Scientist: The surface this minibinder covers is mostly strands and loops, with some helix alongside, on a ribbon-helix-helix CopG domain-containing protein from Cuniculiplasma.

The target sequence is MSRINVSLRPELVKDLNDMCEKSRKTVSSTVAEAISFYMKIDRMGLRLEDLEKAGYLLGFLRETDSVPIPSILLDGMIKNAMSFSEESTLKKWYDRGFVAGDIMKKYADNLKDLENVLKEYKEVIPASMLDIEFNGDSVTVTLSGAGYSLEASKCTVAGIDGFLMAFNFRSVSKELSEGFVKVIAEQIK

The starting binder is DKEIIEAIIKAVKKLEKKSGAPGLSEKAEKFLESLKKNGGKPSEEAQKLLKEIKKILQKLPDRKFAKYVHSLLNLAASGNVKLLKEALAMIQ

Backbone model:
Amino acid sequence: MSRINVSLRPELVKDLNDMCEKSRKTVSSTVAEAISFYMKIDRMGLRLEDLEKAGYLLGFLRETDSVPIPSILLDGMIKNAMSFSEESTLKKWYDRGFVAGDIMKKYADNLKDLENVLKEYKEVIPASMLDIEFNGDSVTVTLSGAGYSLEASKCTVAGIDGFLMAFNFRSVSKELSEGFVKVIAEQIK
Amino acid sequence: DKEIIEAIIKAVKKLEKKSGAPGLSEKAEKFLESLKKNGGKPSEEAQKLLKEIKKILQKLPDRKFAKYVHSLLNLAASGNVKLLKEALAMIQ
Repeated sequence: MSRINVSLRPELVKDLNDMCEKSRKTVSSTVAEAISFYMKIDRMGLRLEDLEKAGYLLGFLRETDSVPIPSILLDGMIKNAMSFSEESTLKKWYDRGFVAGDIMKKYADNLKDLENVLKEYKEVIPASMLDIEFNGDSVTVTLSGAGYSLEASKCTVAGIDGFLMAFNFRSVSKELSEGFVKVIAEQIK
Repeated sequence: DKEIIEAIIKAVKKLEKKSGAPGLSEKAEKFLESLKKNGGKPSEEAQKLLKEIKKILQKLPDRKFAKYVHSLLNLAASGNVKLLKEALAMIQ
């Protein structure tokens, strides 16, 4: 056993003591766990904010009953589904987008809240680049890296349409190509 | 547009350097030159080059940036200059 001495802000020490008393742990045990965890993160070359982003992703996956899928595999599955029934496939993507939007309503009551929530989730959305711009009663969603096929882009648009409809935004313009999507939607009055 | 072509090549060279994909930027330059010569529309040769580039991009370890570069090249091939400018602005 080794000892070290540190100087901590009084507020942090109080919070630490309160947490330890509540959880019935020793201060020494709690600090050791915290240091061990930080050292793991540092060894992986990550920062603490990277964990916060991972926490948002984990929460999102749990709430939407979702699992990660390799992007190339998903593209292949989408192509097969679209070849059997484009209408049915797009409806499924729309419906799941709506469910995701409806779940996100617990974090966003209005346009301003929606923008703030999306800033927190932007880093964990499974797309290469994502821009969301609000202009009055209009929103523009631009997404790059939505798979490698036109079929994947069509499904992505359907998902975006459903998500926006959950917040009472109706898509009025859609532009897409392989791996790129732009949707403009207007608030339903 | 000369500035748009330079921006695309800059993105491809960045991907090439990070992913160790030699020759990718050369193929992209040839593809973009072919588009320029054909009035912004892909010739049969340009379409063949694009297919080759897409196969390379799909195998690269930097999947997110490779997908972004993939989208840039598709937008260039479609001739949609407005959307291409918007996609390029996303990294600036």

Colleague: The binder meets that surface mainly through its fourth and fifth helices. Every structure and binding outcome here is computed, not measured. Each candidate is compared with the incumbent, the best design so far.

Scientist: Binder Lys67 hydrogen-bonds to target Ser71 and rests against Gly145 and Tyr148, while binder Leu83 touches target Glu175 and Phe180. Would you expect Lys67Tyr with Leu83Asp to loosen the hold?

Colleague: Yes, the predicted hold loosens, and no reliable pose emerges. Tyrosine may crowd its site, or aspartate may repel target Glu175, but their effects can't be separated.

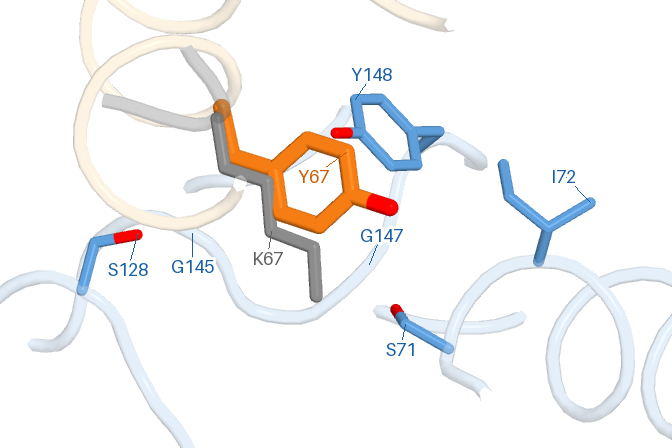
Lys67Tyr overlaid on the earlier pose near target Ser71, Gly145 and Tyr148, with the old side chain gray, the new orange and the target blue. Throughout, dashed lines are the polar contacts of just the one model drawn; only those that persist from model to model count as bonds in the text.

Scientist: Binder Met90, in helix five, lies against target Met129, Leu130, Thr142 and Ser144. Does Met90Thr bind more tightly than the incumbent?

Colleague: No, less tightly in the prediction, with no dependable placement. Short, branched threonine probably can't cover the strand surface that a long, flexible methionine reaches.

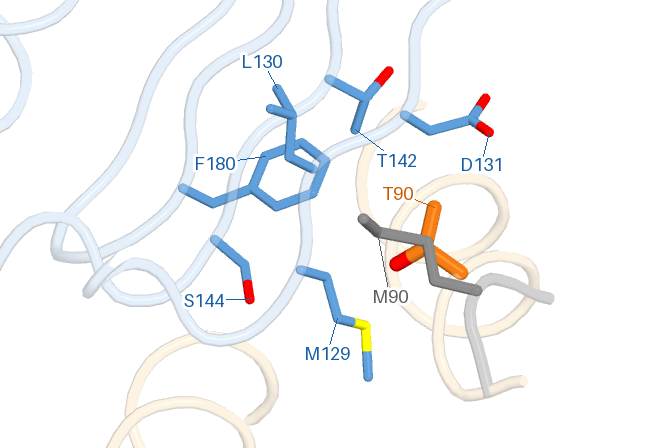
Met90Thr beside target Met129, Leu130, Thr142 and Ser144.

Scientist: In helix four, binder Arg63 hydrogen-bonds to target Tyr148, and binder His70 touches Tyr148 and Glu178. Would Arg63Pro with His70Asn help engagement?

Colleague: No, predicted engagement seems unaffected. Both replacements only graze the target, suggesting that the original contacts contribute little. The starting design stays.

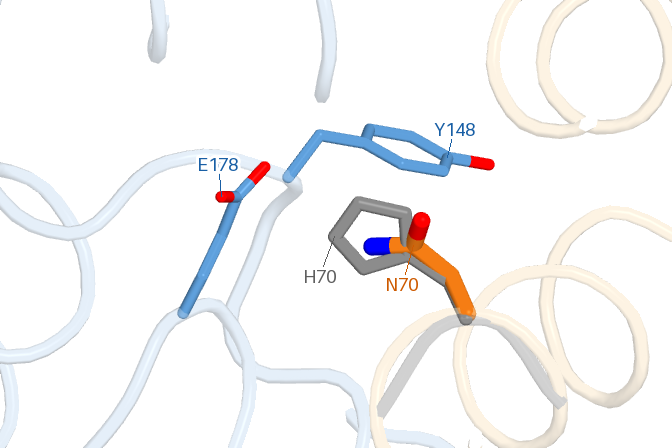
His70Asn near target Tyr148 and Glu178.

Scientist: The binder's own Ser71 hydrogen-bonds to target Ser144 and sits against Gly179. What's the predicted effect of Ser71Pro?

Colleague: Neutral, so it isn't kept. Proline still meets Gly179, binder Leu75 picks up target Ser177, and binder Arg63 loses its bond to Tyr148. The serine's hydrogen bond appears dispensable.

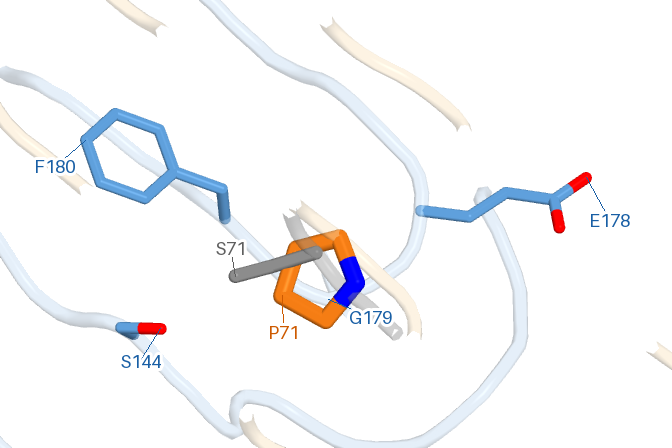
Ser71Pro beside target Ser144 and Gly179.

Scientist: Binder Leu75 leans on target Phe180, and Met90 covers the patch around target Met129. Is binding enhanced by Leu75Gln with Met90Ile?

Colleague: No, predicted binding is diminished, and the pose is uncertain. Glutamine brings a polar group to an aromatic contact, and isoleucine lacks methionine's reach. Either could be responsible.

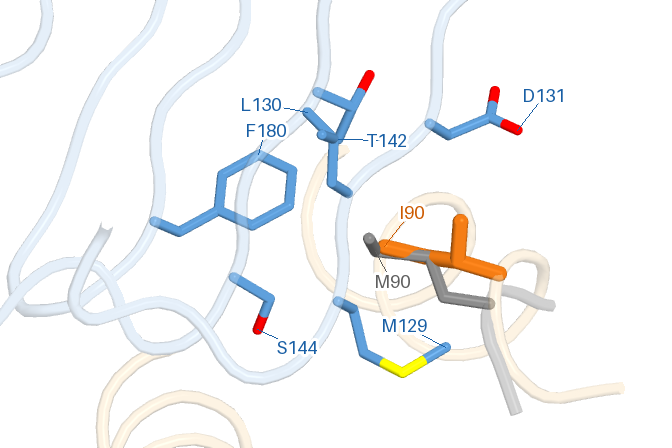
Met90Ile near target Met129, Leu130, Thr142 and Ser144.

Scientist: Back to binder His70, against target Tyr148 and Glu178. Would you expect His70Tyr to loosen the hold?

Colleague: No, the modelled hold tightens, making this the incumbent. Tyr70 keeps both contacts and adds a hydrogen bond to Glu178, so a longer aromatic with a hydroxyl tip seems to suit the site. Binder Lys54 also settles against target Tyr148, though near the like-charged target Lys79. Binder Arg63 loses its hydrogen bond, and Ile91 eases off target Met129.

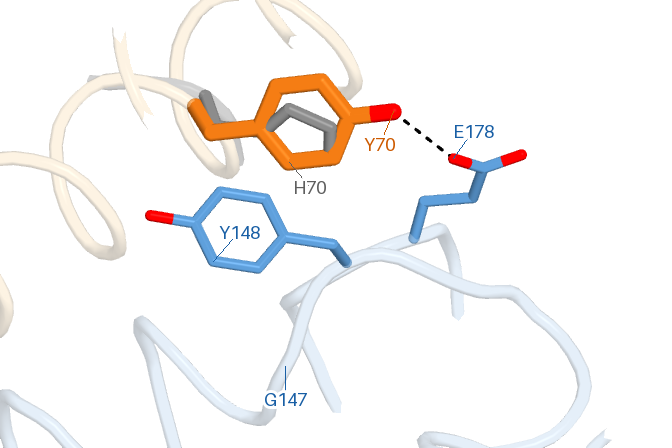
His70Tyr with target Tyr148 and Glu178.

Scientist: So binder Ile91 now only brushes target Met129. Does Ile91Val bind more tightly than the incumbent?

Colleague: No, just as tightly, as modelled. Valine brushes Met129 too, so trimming this peripheral side chain probably costs little. Isoleucine stays.

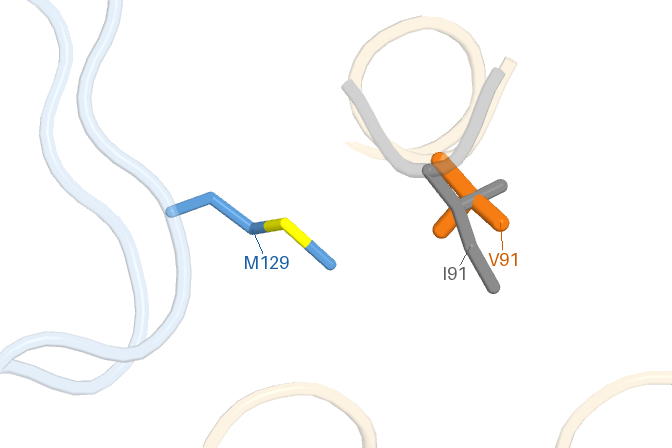
Ile91Val near target Met129.

Scientist: Binder Asn74 rests on target Glu178, and Leu83 on target Glu175 and Phe180. Would Asn74Ser with Leu83Asn help engagement?

Colleague: Yes, it's predicted to help, and both are carried forward. Ser74 hydrogen-bonds to the backbone of Glu178, while Asn83 bonds to Glu175 and still touches Phe180. Unlike the earlier aspartate, asparagine can donate a hydrogen bond to that acid without charge repulsion. That may matter, though neither mutation is tested alone.

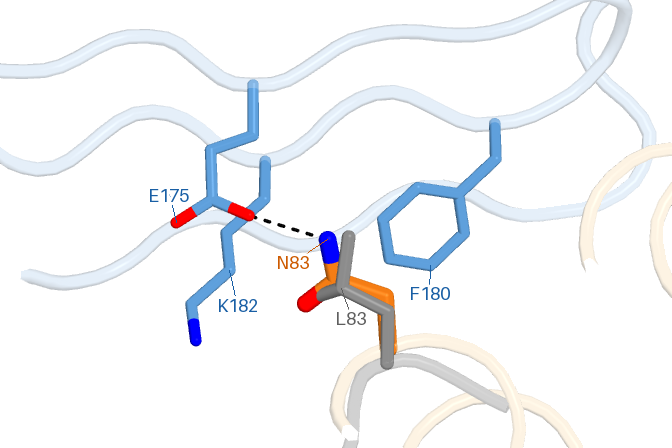
Leu83Asn with target Glu175 and Phe180.

Scientist: In this incumbent, binder Ser71 simply sits against target Gly179. What's the expected effect of Ser71Ala?

Colleague: Neutral, and serine remains. Alanine keeps the same contact. Together with the proline result, that suggests a compact side chain suffices, with or without a hydroxyl.

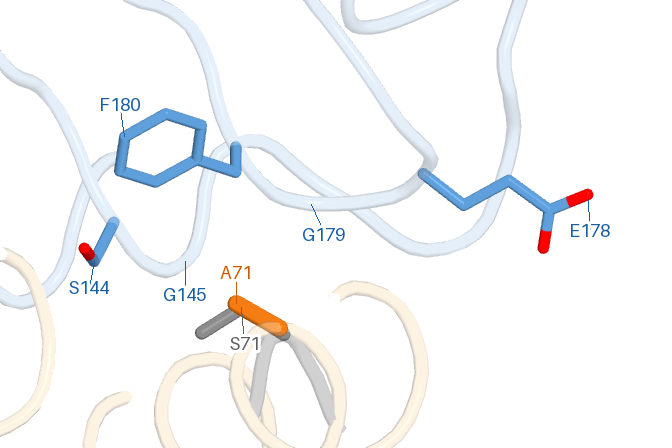
Ser71Ala beside target Ser144 and Gly179.

Scientist: Binder Lys64 hydrogen-bonds through its backbone to target Ser128, and binder Ser78 has no consistent partner. Is binding enhanced by Lys64Arg with Ser78Glu?

Colleague: Yes, computed binding is enhanced, and both join the incumbent. Arg64 keeps the Ser128 bond and adds bonds to the backbone of target Lys122 and Ala127, a role suited to arginine's broad donor group. Glu78 reaches target Ser177 and hydrogen-bonds to it, while binder Gln58 slips off target Ile72. Anchoring both ends of helix four plausibly helps, but the credit can't be divided.

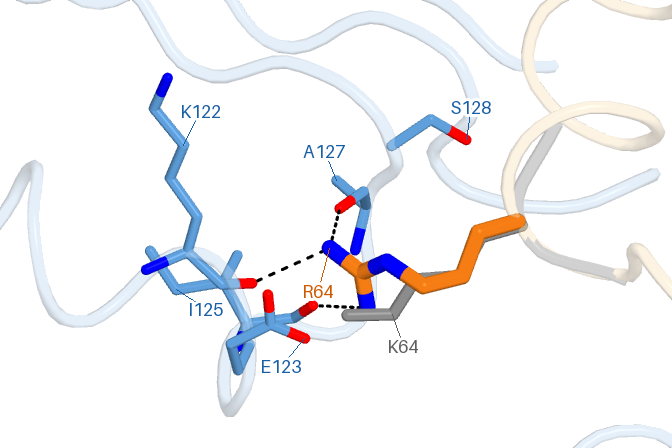
Lys64Arg with target Lys122, Ala127 and Ser128.

Scientist: Binder Leu75 still meets target Phe180, and Asn80, in a binder loop, skims target Ser177. Would you expect Leu75Phe with Asn80Arg to loosen the hold?

Colleague: Yes, the predicted hold loosens greatly, and no trustworthy pose remains. Phenylalanine may be too bulky beside Phe180, or arginine may disturb the binder's loop.

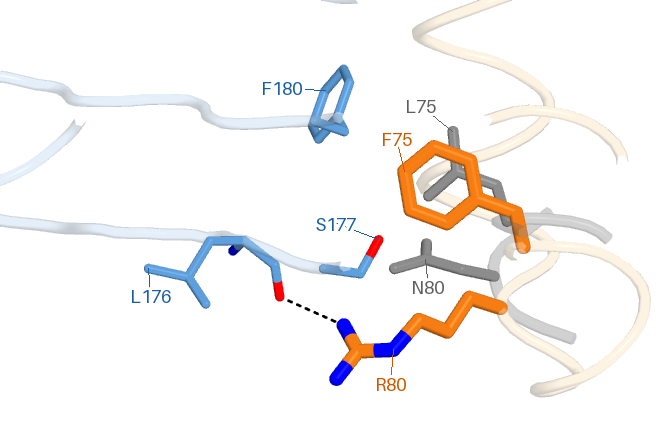
Leu75Phe and Asn80Arg near target Ser177 and Phe180.

Scientist: Binder Tyr68 touches target Met129 and Ser144, and its backbone bonds to Ser128. Does Tyr68Leu bind more tightly than the incumbent?

Colleague: No, about as tightly in the model, so tyrosine stays. Leucine nestles against the same residues without the backbone bond, suggesting that nonpolar bulk is enough. Binder Glu86 also ends up near the similarly charged target Asp131.

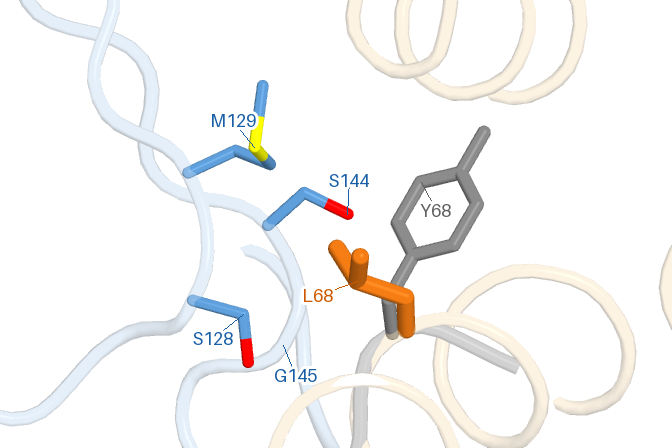
Tyr68Leu against target Ser128, Met129 and Ser144.

Scientist: Binder Arg63 now hardly reaches target Tyr148. Would Arg63Ala help engagement?

Colleague: Yes, it should help, by the prediction, and it becomes the incumbent. Alanine hardly reaches Tyr148 either, so its own contacts don't explain the gain. The effect may be indirect: binder Gln58 regains target Ile72, binder Glu86 meets target Thr142, and binder Lys54 is no longer close to target Lys79.

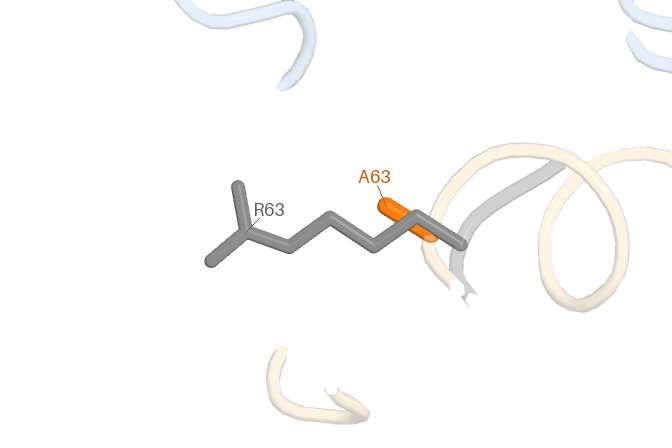
Arg63Ala, with no target residue close enough to be drawn.

Scientist: Binder Lys54, in helix three, lies on target Tyr148 and hydrogen-bonds to its backbone. Binder Glu78 bonds to target Ser177. What's the predicted effect of Lys54Leu with Glu78Lys?

Colleague: Negative, and strongly so. Both keep touching their partners but lose those hydrogen bonds. Lys78 forms a salt bridge with target Glu178, and binder Ser71 bonds to target Ser144 again. However, binder Tyr70 and Ser74 lose their bonds to Glu178, and binder Leu57 leaves Tyr148. The new bridge may come at the expense of that network, though either mutation could be the cause.

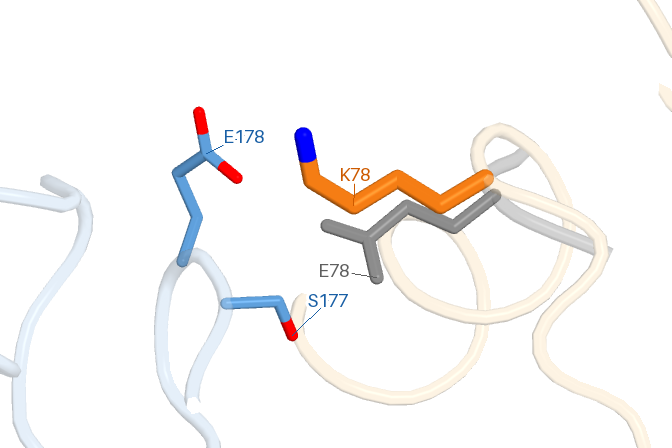
Glu78Lys with target Ser177 and Glu178.

Scientist: In the incumbent, binder Leu57 touches target Tyr148, and Met90 spans target Met129, Leu130, Asp131 and Thr142. Is binding enhanced by Leu57Trp with Met90Leu?

Colleague: No, predicted binding is greatly diminished, with no credible pose. Tryptophan may crowd Tyr148, and branched leucine may fit the strands poorly. Every candidate replacing Met90 fares worse, although only threonine isolates that position.

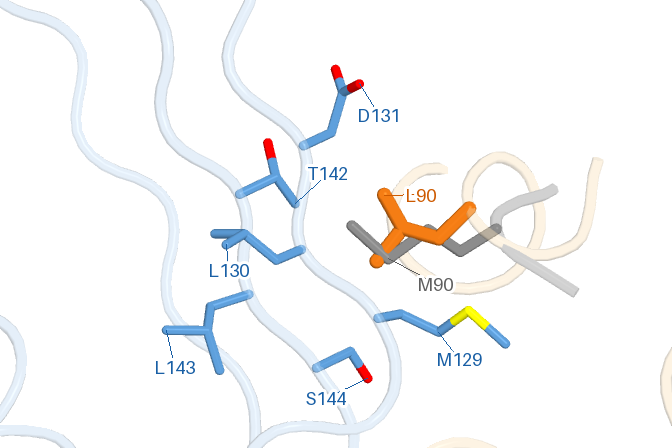
Met90Leu near target Met129, Leu130, Asp131 and Thr142.

Scientist: Which design comes out best overall?

Colleague: The one carrying Arg63Ala, Lys64Arg, His70Tyr, Asn74Ser, Ser78Glu and Leu83Asn. It is predicted to bind far better than the start, with a confidently modelled interface.

Its sequence is DKEIIEAIIKAVKKLEKKSGAPGLSEKAEKFLESLKKNGGKPSEEAQKLLKEIKKILQKLPDARFAKYVYSLLSLAAEGNVKNLKEALAMIQ

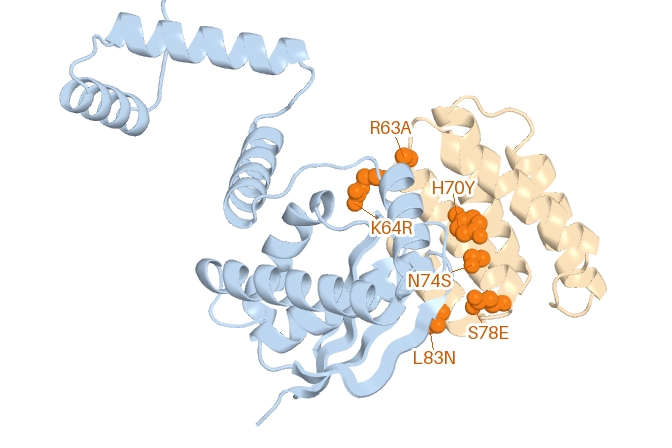
The final complex, with the target pale blue, the binder pale orange and side chains that differ from the start as orange spheres.

Scientist: So what does this target want from a binder?

Colleague: The predictions favor a nonpolar center with well-placed hydrogen bonds around it. The center has long, unbranched binder Met90 on the strands around target Met129 and Thr142, with binder Leu75 and Ala87 against target Phe180. Binder position 68 accepts tyrosine or leucine, 71 accepts several compact residues, and 91 tolerates trimming.

Around that, the clearest single-mutation gains are binder Tyr70, spanning target Tyr148 and Glu178, and alanine in place of the little-used Arg63. With support from paired mutations, the predictions also favor binder Ser74, Glu78 and Asn83 bonding along the target stretch from Glu175 to Glu178, and binder Arg64 bonding to the backbone at target Lys122 and Ala127. Binder Lys54, Leu57 and Lys67 keep target Tyr148 covered.

Avoid shortening Met90. More tentatively, avoid bulky aromatics at binder positions 57, 67 and 75, a polar residue at 75, an acid facing target Glu175, and trading established hydrogen bonds for a salt bridge to target Glu178.